# Side-chain changes in a nanobody directed at a Mesotoga YopX-domain protein

The target was a YopX protein domain-containing protein from an unclassified Mesotoga, possibly a single domain of it: MPREKFGGRLIYWKTGPHSHTRNVPVVLFYESWDHVIGGHDEMYGREYEIMDVIDNPDKKAESWNPNANVYIKVNRTENLVISVVVDFEHEDFGYVKTAYGDDYYENDD

The starting binder was a 114-residue nanobody (VHH): DVQLQESGGGLVQAGGSLRLSCAASGSISSFHSMGWWRQAPGKEREFVARIYGRSLTELADSVKGRFTISIDSAENTLALQMNRLKPEDTAVYYCFAKGDSDYWGQGTQVTVSS

The predicted pose of the binder on its target:
Amino acid sequence: MPREKFGGRLIYWKTGPHSHTRNVPVVLFYESWDHVIGGHDEMYGREYEIMDVIDNPDKKAESWNPNANVYIKVNRTENLVISVVVDFEHEDFGYVKTAYGDDYYENDD
Amino acid sequence: DVQLQESGGGLVQAGGSLRLSCAASGSISSFHSMGWWRQAPGKEREFVARIYGRSLTELADSVKGRFTISIDSAENTLALQMNRLKPEDTAVYYCFAKGDSDYWGQGTQVTVSS
Repeated sequence: MPREKFGGRLIYWKTGPHSHTRNVPVVLFYESWDHVIGGHDEMYGREYEIMDVIDNPDKKAESWNPNANVYIKVNRTENLVISVVVDFEHEDFGYVKTAYGDDYYENDD
Repeated sequence: DVQLQESGGGLVQAGGSLRLSCAASGSISSFHSMGWWRQAPGKEREFVARIYGRSLTELADSVKGRFTISIDSAENTLALQMNRLKPEDTAVYYCFAKGDSDYWGQGTQVTVSS
């Protein structure tokens, strides 16, 4: 059985659609996943968490690039802020461009 | 090759203000976020402020109500307005941009005297 593809590229994960994802599904291609873990080793083993950030973000930001949104969620257990960049250049779907984690700083008040 | 250059640091008395600027050599549209981090002697680098795209901002609790982060996309600059400065704000302040890679400036010293 052939694996699911889009535009000749293998899909690792697919989620959505949601209104906050411009009413289209979001795809994580295998090539994009390899790029993420190669450049952002803190994301190793977090592919499900990346897709959860897209499905259930704490915040959404419109990028300076109009084709992209950034989805943001705090993992308070690990003190990590996870950001996922989704590009919506294609009208039928968004694709994960990159993802990364930063240290989360506790906010009082 | 992206370069970030901070300016506006210096010595200021407690209660005073400074405005830091960070000029980027490339277009800001190539980034996903920009921000400011700081490091005091003997301490780890800590988050100060971050802006995602056109309007979403985050500030550390220790600076909320005192610092404001903004971006001028026409001038390709990131700014940090620092008001009511305290001696504990003394640090080297680093401009940071997240894009295809992480980009850091060289830092600018802010010293707040009592």

Residues are numbered sequentially along each chain, without an antibody numbering scheme. All structures and changes in binding described here were predicted by computation, and none was observed experimentally.

The site consisted largely of target strands, presenting hydrophobic residues (Val70, Ile72, Val85, Tyr100) and charged ones (Lys59, Glu62, Asp102), with adjoining loops bearing His40, Trp64 and Tyr105. The nanobody's CDR1 and CDR2 loops gathered around target Trp64, CDR3 reached target Tyr100, and the framework met target Tyr105. Each design mutated the incumbent, the best nanobody so far, and was compared with it.

## 1. Design S29F + H32Y

In CDR1, Ser29 lay against target Trp64 and His32 against target Val85. Predicted affinity was essentially unchanged, and the starting design remained the incumbent. Phe29 kept the tryptophan contact and Tyr32 additionally reached target Thr98, but binder Ile28 lost touch with target Trp64. Gains and losses may have cancelled.

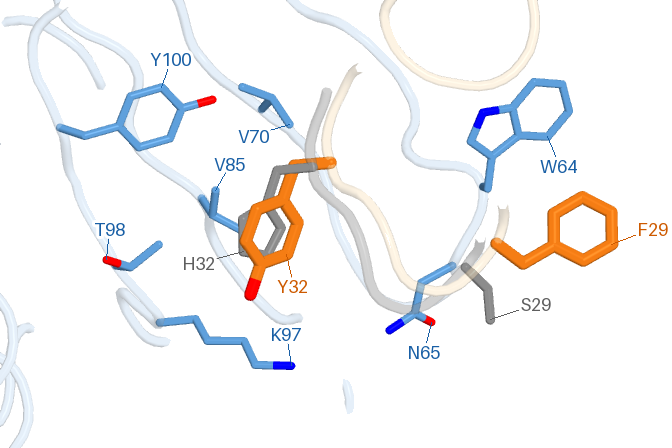
S29F + H32Y near target Trp64, Val85 and Thr98, with old side chains in gray, new ones in orange and target residues in blue. These views use one predicted model apiece and draw its polar contacts as dashes; only those that persist from model to model count as bonds in the text.

## 2. Design S33N + R54K

Ser33 of CDR1 only grazed target Trp64 and Tyr100. Arg54 of CDR2 formed a salt bridge and a backbone hydrogen bond with target Glu62, bonded to the backbone of target Ser63 and rested on target Trp64. The design ranked lower and could not be placed reliably. Lysine retains the charge but lacks arginine's flat, multiply bonding guanidinium group, a possible cause that could not be separated from S33N.

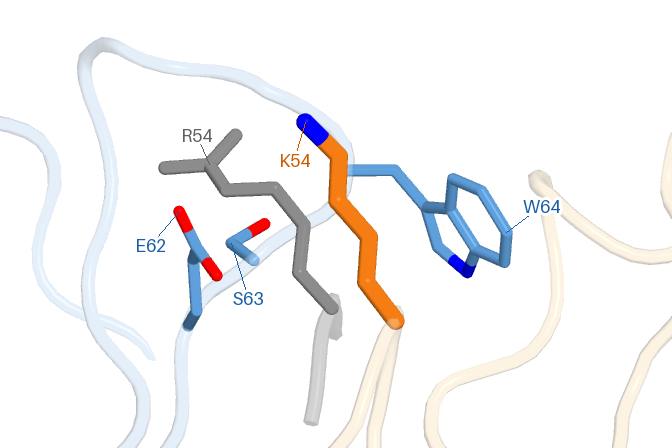
R54K beside target Glu62, Ser63 and Trp64.

## 3. Design I28V + R50N

Ile28 of CDR1 touched target Trp64, while Arg50 of CDR2 formed a salt bridge with target Asp102. Predicted affinity decreased, and no dependable binding geometry emerged. A short, neutral asparagine cannot replace that ion pair, although trimming Ile28 may also have contributed.

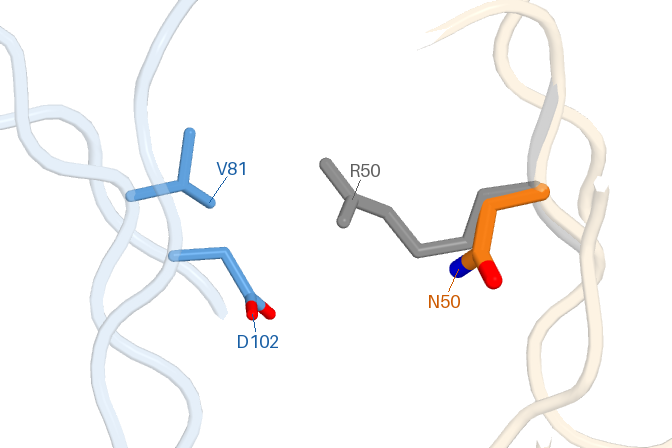
R50N near target Val81 and Asp102, with the variant laid onto the earlier design's pose.

## 4. Design S33T

This mutation added one methyl group to Ser33, which made only glancing contact with target Trp64 and Tyr100. Predicted affinity increased greatly, and the design became the incumbent.

Thr33 packed against target Tyr100 and hydrogen-bonded to it through both backbone and side chain. Elsewhere, binder Trp37 and Arg50 engaged target Asp103 and binder Arg54 settled against target Ser63, while binder Ile28 left target Trp64. Threonine's branch probably supplied packing surface while holding the hydroxyl in a useful orientation.

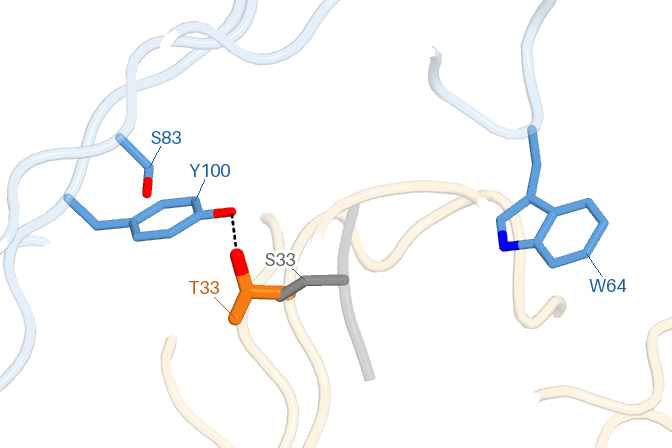
S33T among target Trp64, Ser83 and Tyr100.

## 5. Design S29I + S101A

Ser29 rested on target Trp64, and Ser101 of CDR3 brushed target Gly39 and His40. The design ranked level with the incumbent and was not retained. Both replacements made much the same contacts as the serines. Binder His32 gained a hydrogen bond to target Ser63, whereas binder Asp100 lost its backbone bond to target His40. Neither serine hydroxyl appeared essential.

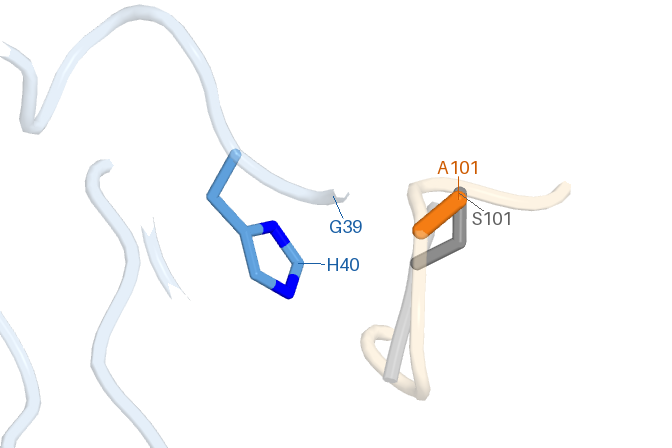
S101A next to target Gly39 and His40.

## 6. Design H32V

In the incumbent, His32 packed against target Val85 and Tyr100. With valine in its place, predicted affinity decreased sharply. Val32 touched target Val70 and Val85 but no longer Tyr100, and binder Trp37 lost target Asp103. Hydrophobicity alone thus seemed insufficient here; a flat ring with a polar group probably filled the space better.

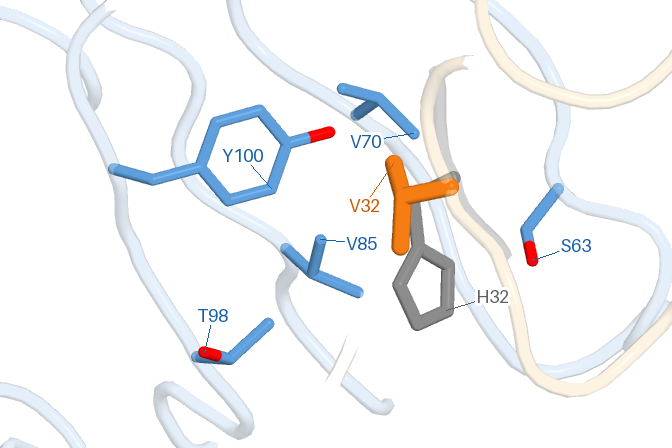
H32V with target Ser63, Val70, Val85, Thr98 and Tyr100.

## 7. Design G53L + L59I

Both mutations lay in CDR2, where the backbone of Gly53 hydrogen-bonded to target Trp64 and Leu59 had no consistent partner. The design ranked far lower, and its position on the target was uncertain. Glycine permits close approach and unusual backbone angles, so leucine may have crowded the target loop, though an effect of L59I could not be excluded.

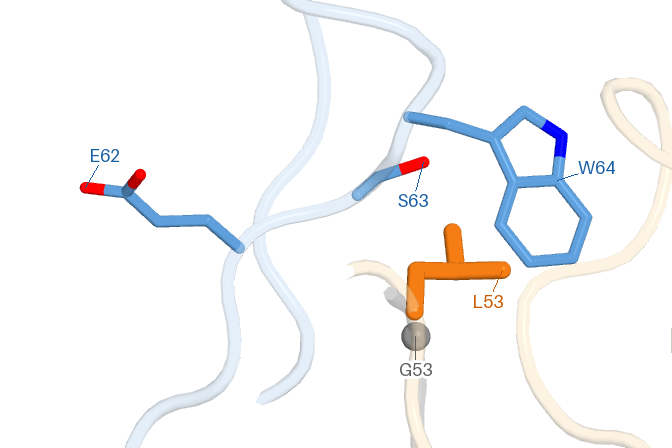
G53L alongside target Glu62, Ser63 and Trp64.

## 8. Design S29R + G99E

Ser29 contacted target Trp64, and Gly99 of CDR3 made a backbone hydrogen bond to target His40. Predicted affinity increased, making this design the incumbent. Arg29 and Glu99 preserved those same interactions, while binder Gly53 lost its bond to target Trp64. Arginine can lie favorably across an aromatic ring, but the contacts did not explain the gain or assign it to either mutation.

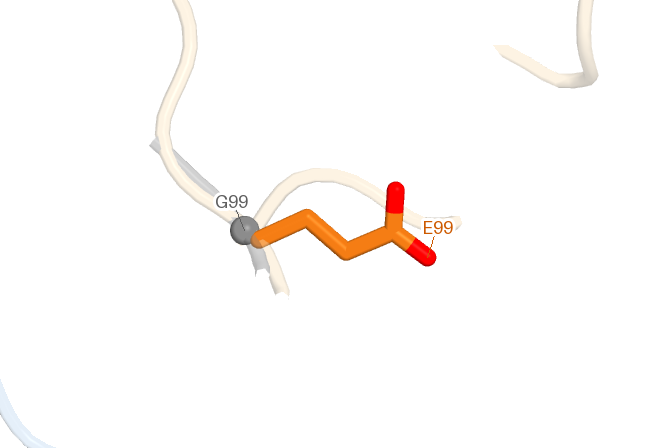
G99E, with no target residue close enough to be drawn.

## 9. Design R29H + Y52D

Arg29 lay on target Trp64, and Tyr52 of CDR2 on target Ile72. There was no appreciable change in rank, so the incumbent stood. His29 and Asp52 kept the same partners. Binder Glu58 and Lys98 gained salt bridges to target Lys59 and Asp102, respectively, and binder Arg50 exchanged its hydrogen bond to target Asp103 for one to Ser83. These rearrangements may have offset the smaller side chains and the loss of contacts made by binder Ser73 and Lys98.

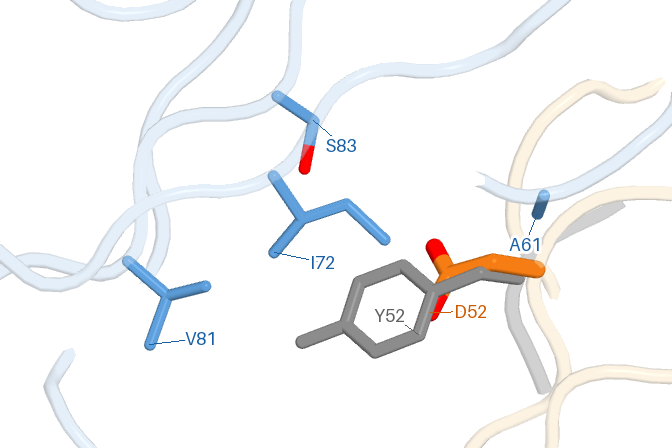
Y52D near target Ala61, Ile72, Val81 and Ser83.

## 10. Design Y52R + S101R

Arginines replaced Tyr52, which packed against target Ile72, and Ser101, which skimmed target Gly39 and His40. A large decrease in predicted affinity followed, with no well-defined complex. A long cation at position 52, close to binder Arg50 and a partly hydrophobic target surface, was a plausible cause, but the pair did not isolate it.

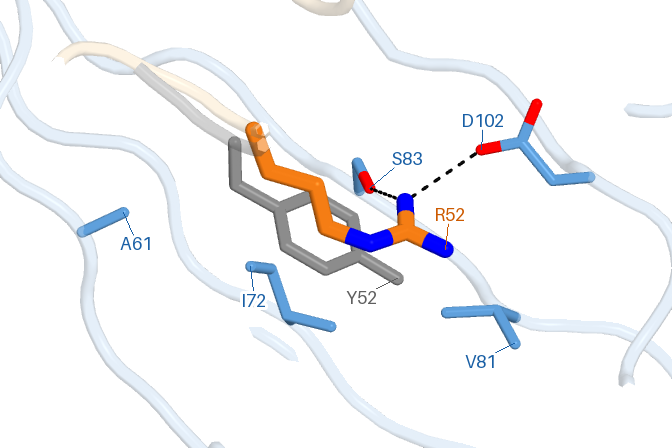
Y52R with target Ala61, Ile72, Val81, Ser83 and Asp102.

## 11. Design L56Y + L59P

Within CDR2, Leu56 lay across target Lys59 and Ala61, while Leu59 made no lasting target contact. This design ranked far below the incumbent. Tyr56 kept both contacts and added target Ile72, and Pro59 remained uninvolved, so the contacts did not account for the decrease. Proline, which lacks an amide hydrogen and restricts the backbone, may have disturbed the nanobody's own structure.

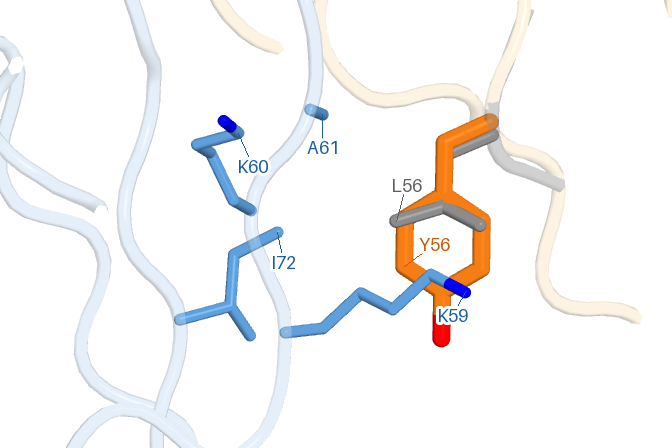
L56Y beside target Lys59, Lys60, Ala61 and Ile72.

## 12. Design R54Y

Arg54 now packed against target Ser63 and Trp64 and shared a backbone hydrogen bond with target Glu62. The substitution decreased predicted affinity markedly. Tyr54 retained only the tryptophan contact; binder His32 also lost target Tyr100, and binder Ser73 lost target Trp64. Together with the lysine in design 2, this suggested that arginine's particular shape and polarity helped seat CDR2 on the target.

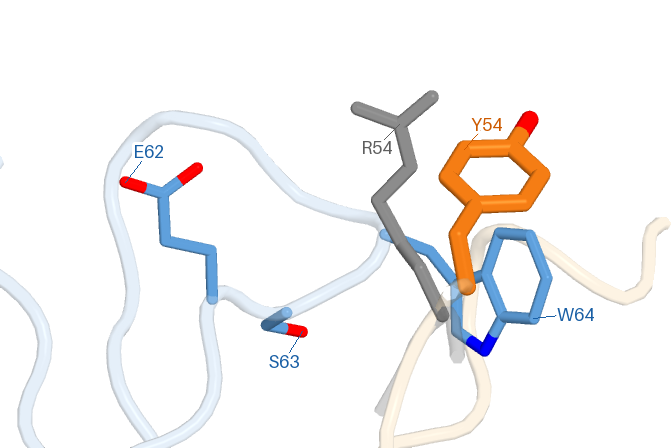
R54Y against target Glu62, Ser63 and Trp64.

## 13. Design R29W + G53Q

Arg29 rested against target Trp64, and Gly53 lightly touched the target stretch from Ala61 to Trp64. The design ranked much lower and yielded no trustworthy arrangement. As in design 7, a side chain at position 53 may have lacked room, although the bulk of binder Trp29 offered another explanation.

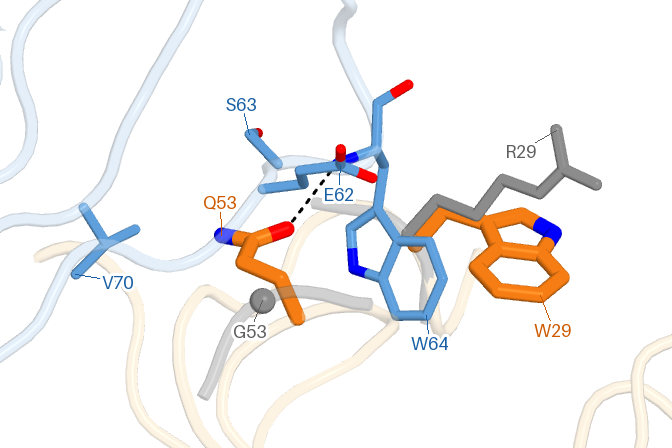
R29W + G53Q around target Glu62, Ser63, Trp64 and Val70.

## 14. Design Y52F + D100K

Tyr52 contacted target Ile72. Asp100 of CDR3 packed against and hydrogen-bonded to target His35, while its backbone bonded to target His40. Predicted affinity decreased. Phe52 still met target Ile72, but Lys100 kept only the backbone bond, and binder Asp102 lost its hydrogen bond to target His40. Binder Lys98 gained a salt bridge to target Asp102. The charge reversal beside the histidines seemed the likelier cause, though the missing tyrosine hydroxyl was not tested alone.

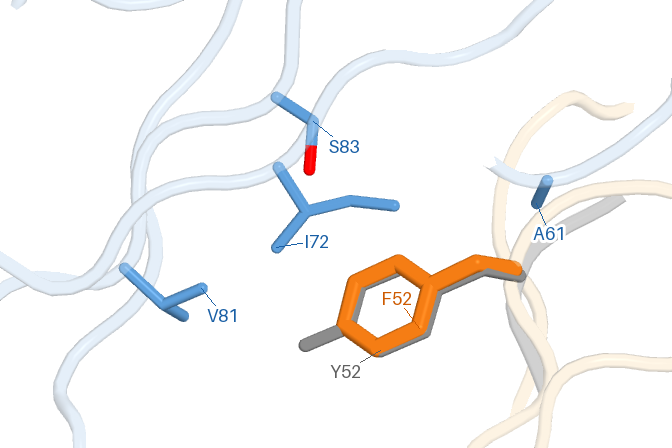
Y52F near target Ala61, Ile72, Val81 and Ser83.

## 15. Design H32I + E58I

His32 packed against target Val85 and Tyr100, whereas Glu58 of CDR2 had only marginal contact with target Tyr104. The double isoleucine design ranked far lower, and its binding mode was unresolved. This agreed with H32V in suggesting that branched aliphatic residues suit position 32 poorly, with the share due to E58I unknown.

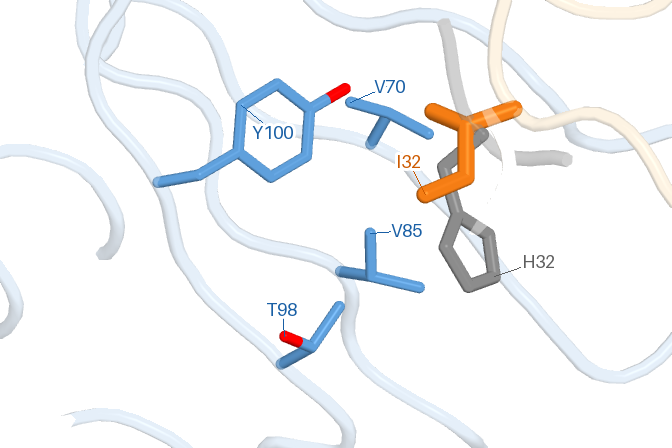
H32I among target Val70, Val85, Thr98 and Tyr100.

## 16. Design S101T + D102V

In CDR3, Ser101 grazed target Gly39 and His40, and binder Asp102 hydrogen-bonded to target His40 while lying near the like-charged target Glu42. Predicted affinity decreased steeply. Both new residues only brushed target Gly39 and His40, although binder Lys98 gained a salt bridge to target Asp102. Any relief of repulsion was apparently outweighed, perhaps because adjacent branched residues strained the loop or valine suited this polar spot poorly.

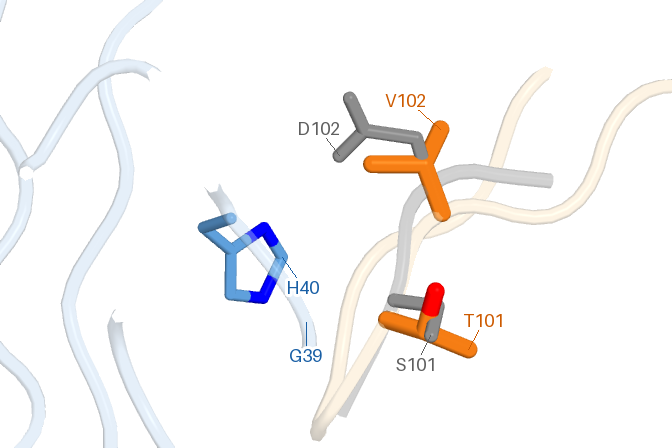
S101T + D102V beside target Gly39 and His40.

## 17. Design H32Y + S101R

His32 lay against target Val85 and Tyr100, and Ser101 made slight contact with target Gly39 and His40. The design ranked higher and became the incumbent.

Tyr32 packed against target Ser63, Val70 and Val85 and hydrogen-bonded to target Lys97, while Arg101 packed against target Gly39. Binder Glu99 gained a backbone bond to target Thr98, and binder Asp102 lost its bond to target His40, which thus appeared dispensable. Tyrosine plausibly combined wider ring packing with a polar tip. However, H32Y had brought no gain alongside S29F in design 1, so the benefit may have depended on Arg101 or the intervening mutations.

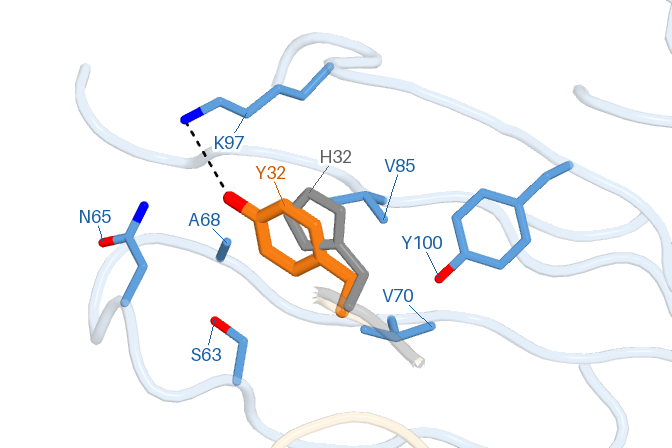
H32Y with target Ser63, Asn65, Ala68, Val70, Val85, Lys97 and Tyr100.

## 18. Design Y32R + Y52K

Tyr32 covered target Ser63, Val70 and Val85 and bonded to target Lys97; Tyr52 lay on target Ile72. Exchanging both rings for cations greatly decreased predicted affinity and left no credible docking geometry. Charges against these hydrophobic patches were probably unfavorable. Since design 17 had accommodated Arg101, the cation at position 52 also became the stronger suspect in design 10.

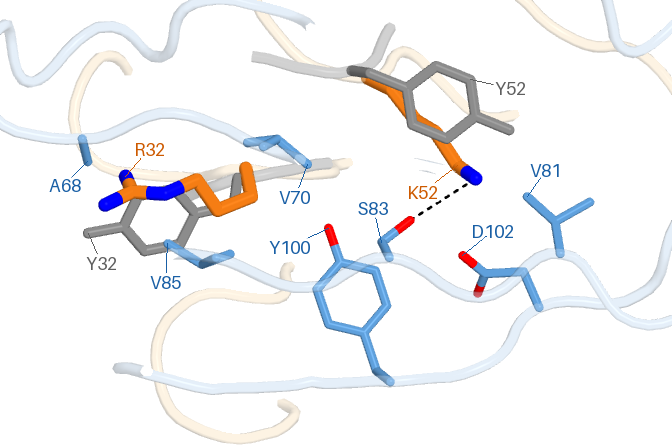
Y32R + Y52K near target Ala68, Val70, Val81, Ser83, Val85, Tyr100 and Asp102.

## The final design and the preferences of the site

Design 17 was the best overall. It carried S29R + H32Y + S33T + G99E + S101R, ranked far higher than the starting nanobody and had a confidently predicted interface.

Its sequence was: DVQLQESGGGLVQAGGSLRLSCAASGSIRSFYTMGWWRQAPGKEREFVARIYGRSLTELADSVKGRFTISIDSAENTLALQMNRLKPEDTAVYYCFAKEDRDYWGQGTQVTVSS

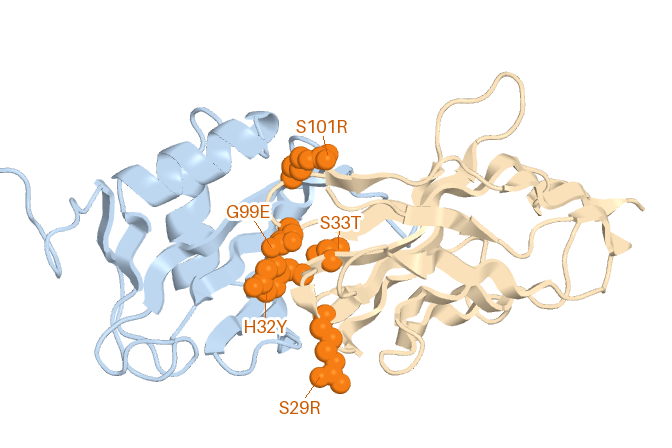
The final complex, with the target in pale blue, the binder in pale orange and side chains differing from the start as orange spheres.

The predictions most clearly favored threonine at binder position 33, packing and bonding against target Tyr100, and arginine at 54, along target Glu62 to Trp64. Position 32 suited a ring with a polar group over target Val85. Less directly, paired mutations supported keeping glycine at 53, Arg50 opposite target Asp102, binder Asp100 near the target histidines and binder Asp102 in CDR3. Framework Trp37, Phe47 and Ile71 completed the interface against target Asp103, Tyr105 and Trp64, respectively, but were never varied. Position 29 tolerated diverse side chains against target Trp64.

The predictions disfavored branched aliphatic residues at binder position 32 and tyrosine at 54. With the uncertainty attached to paired mutations, they also argued against bulk at 53, positive charge at 32, 52 or 100, proline at 59 and valine at 102.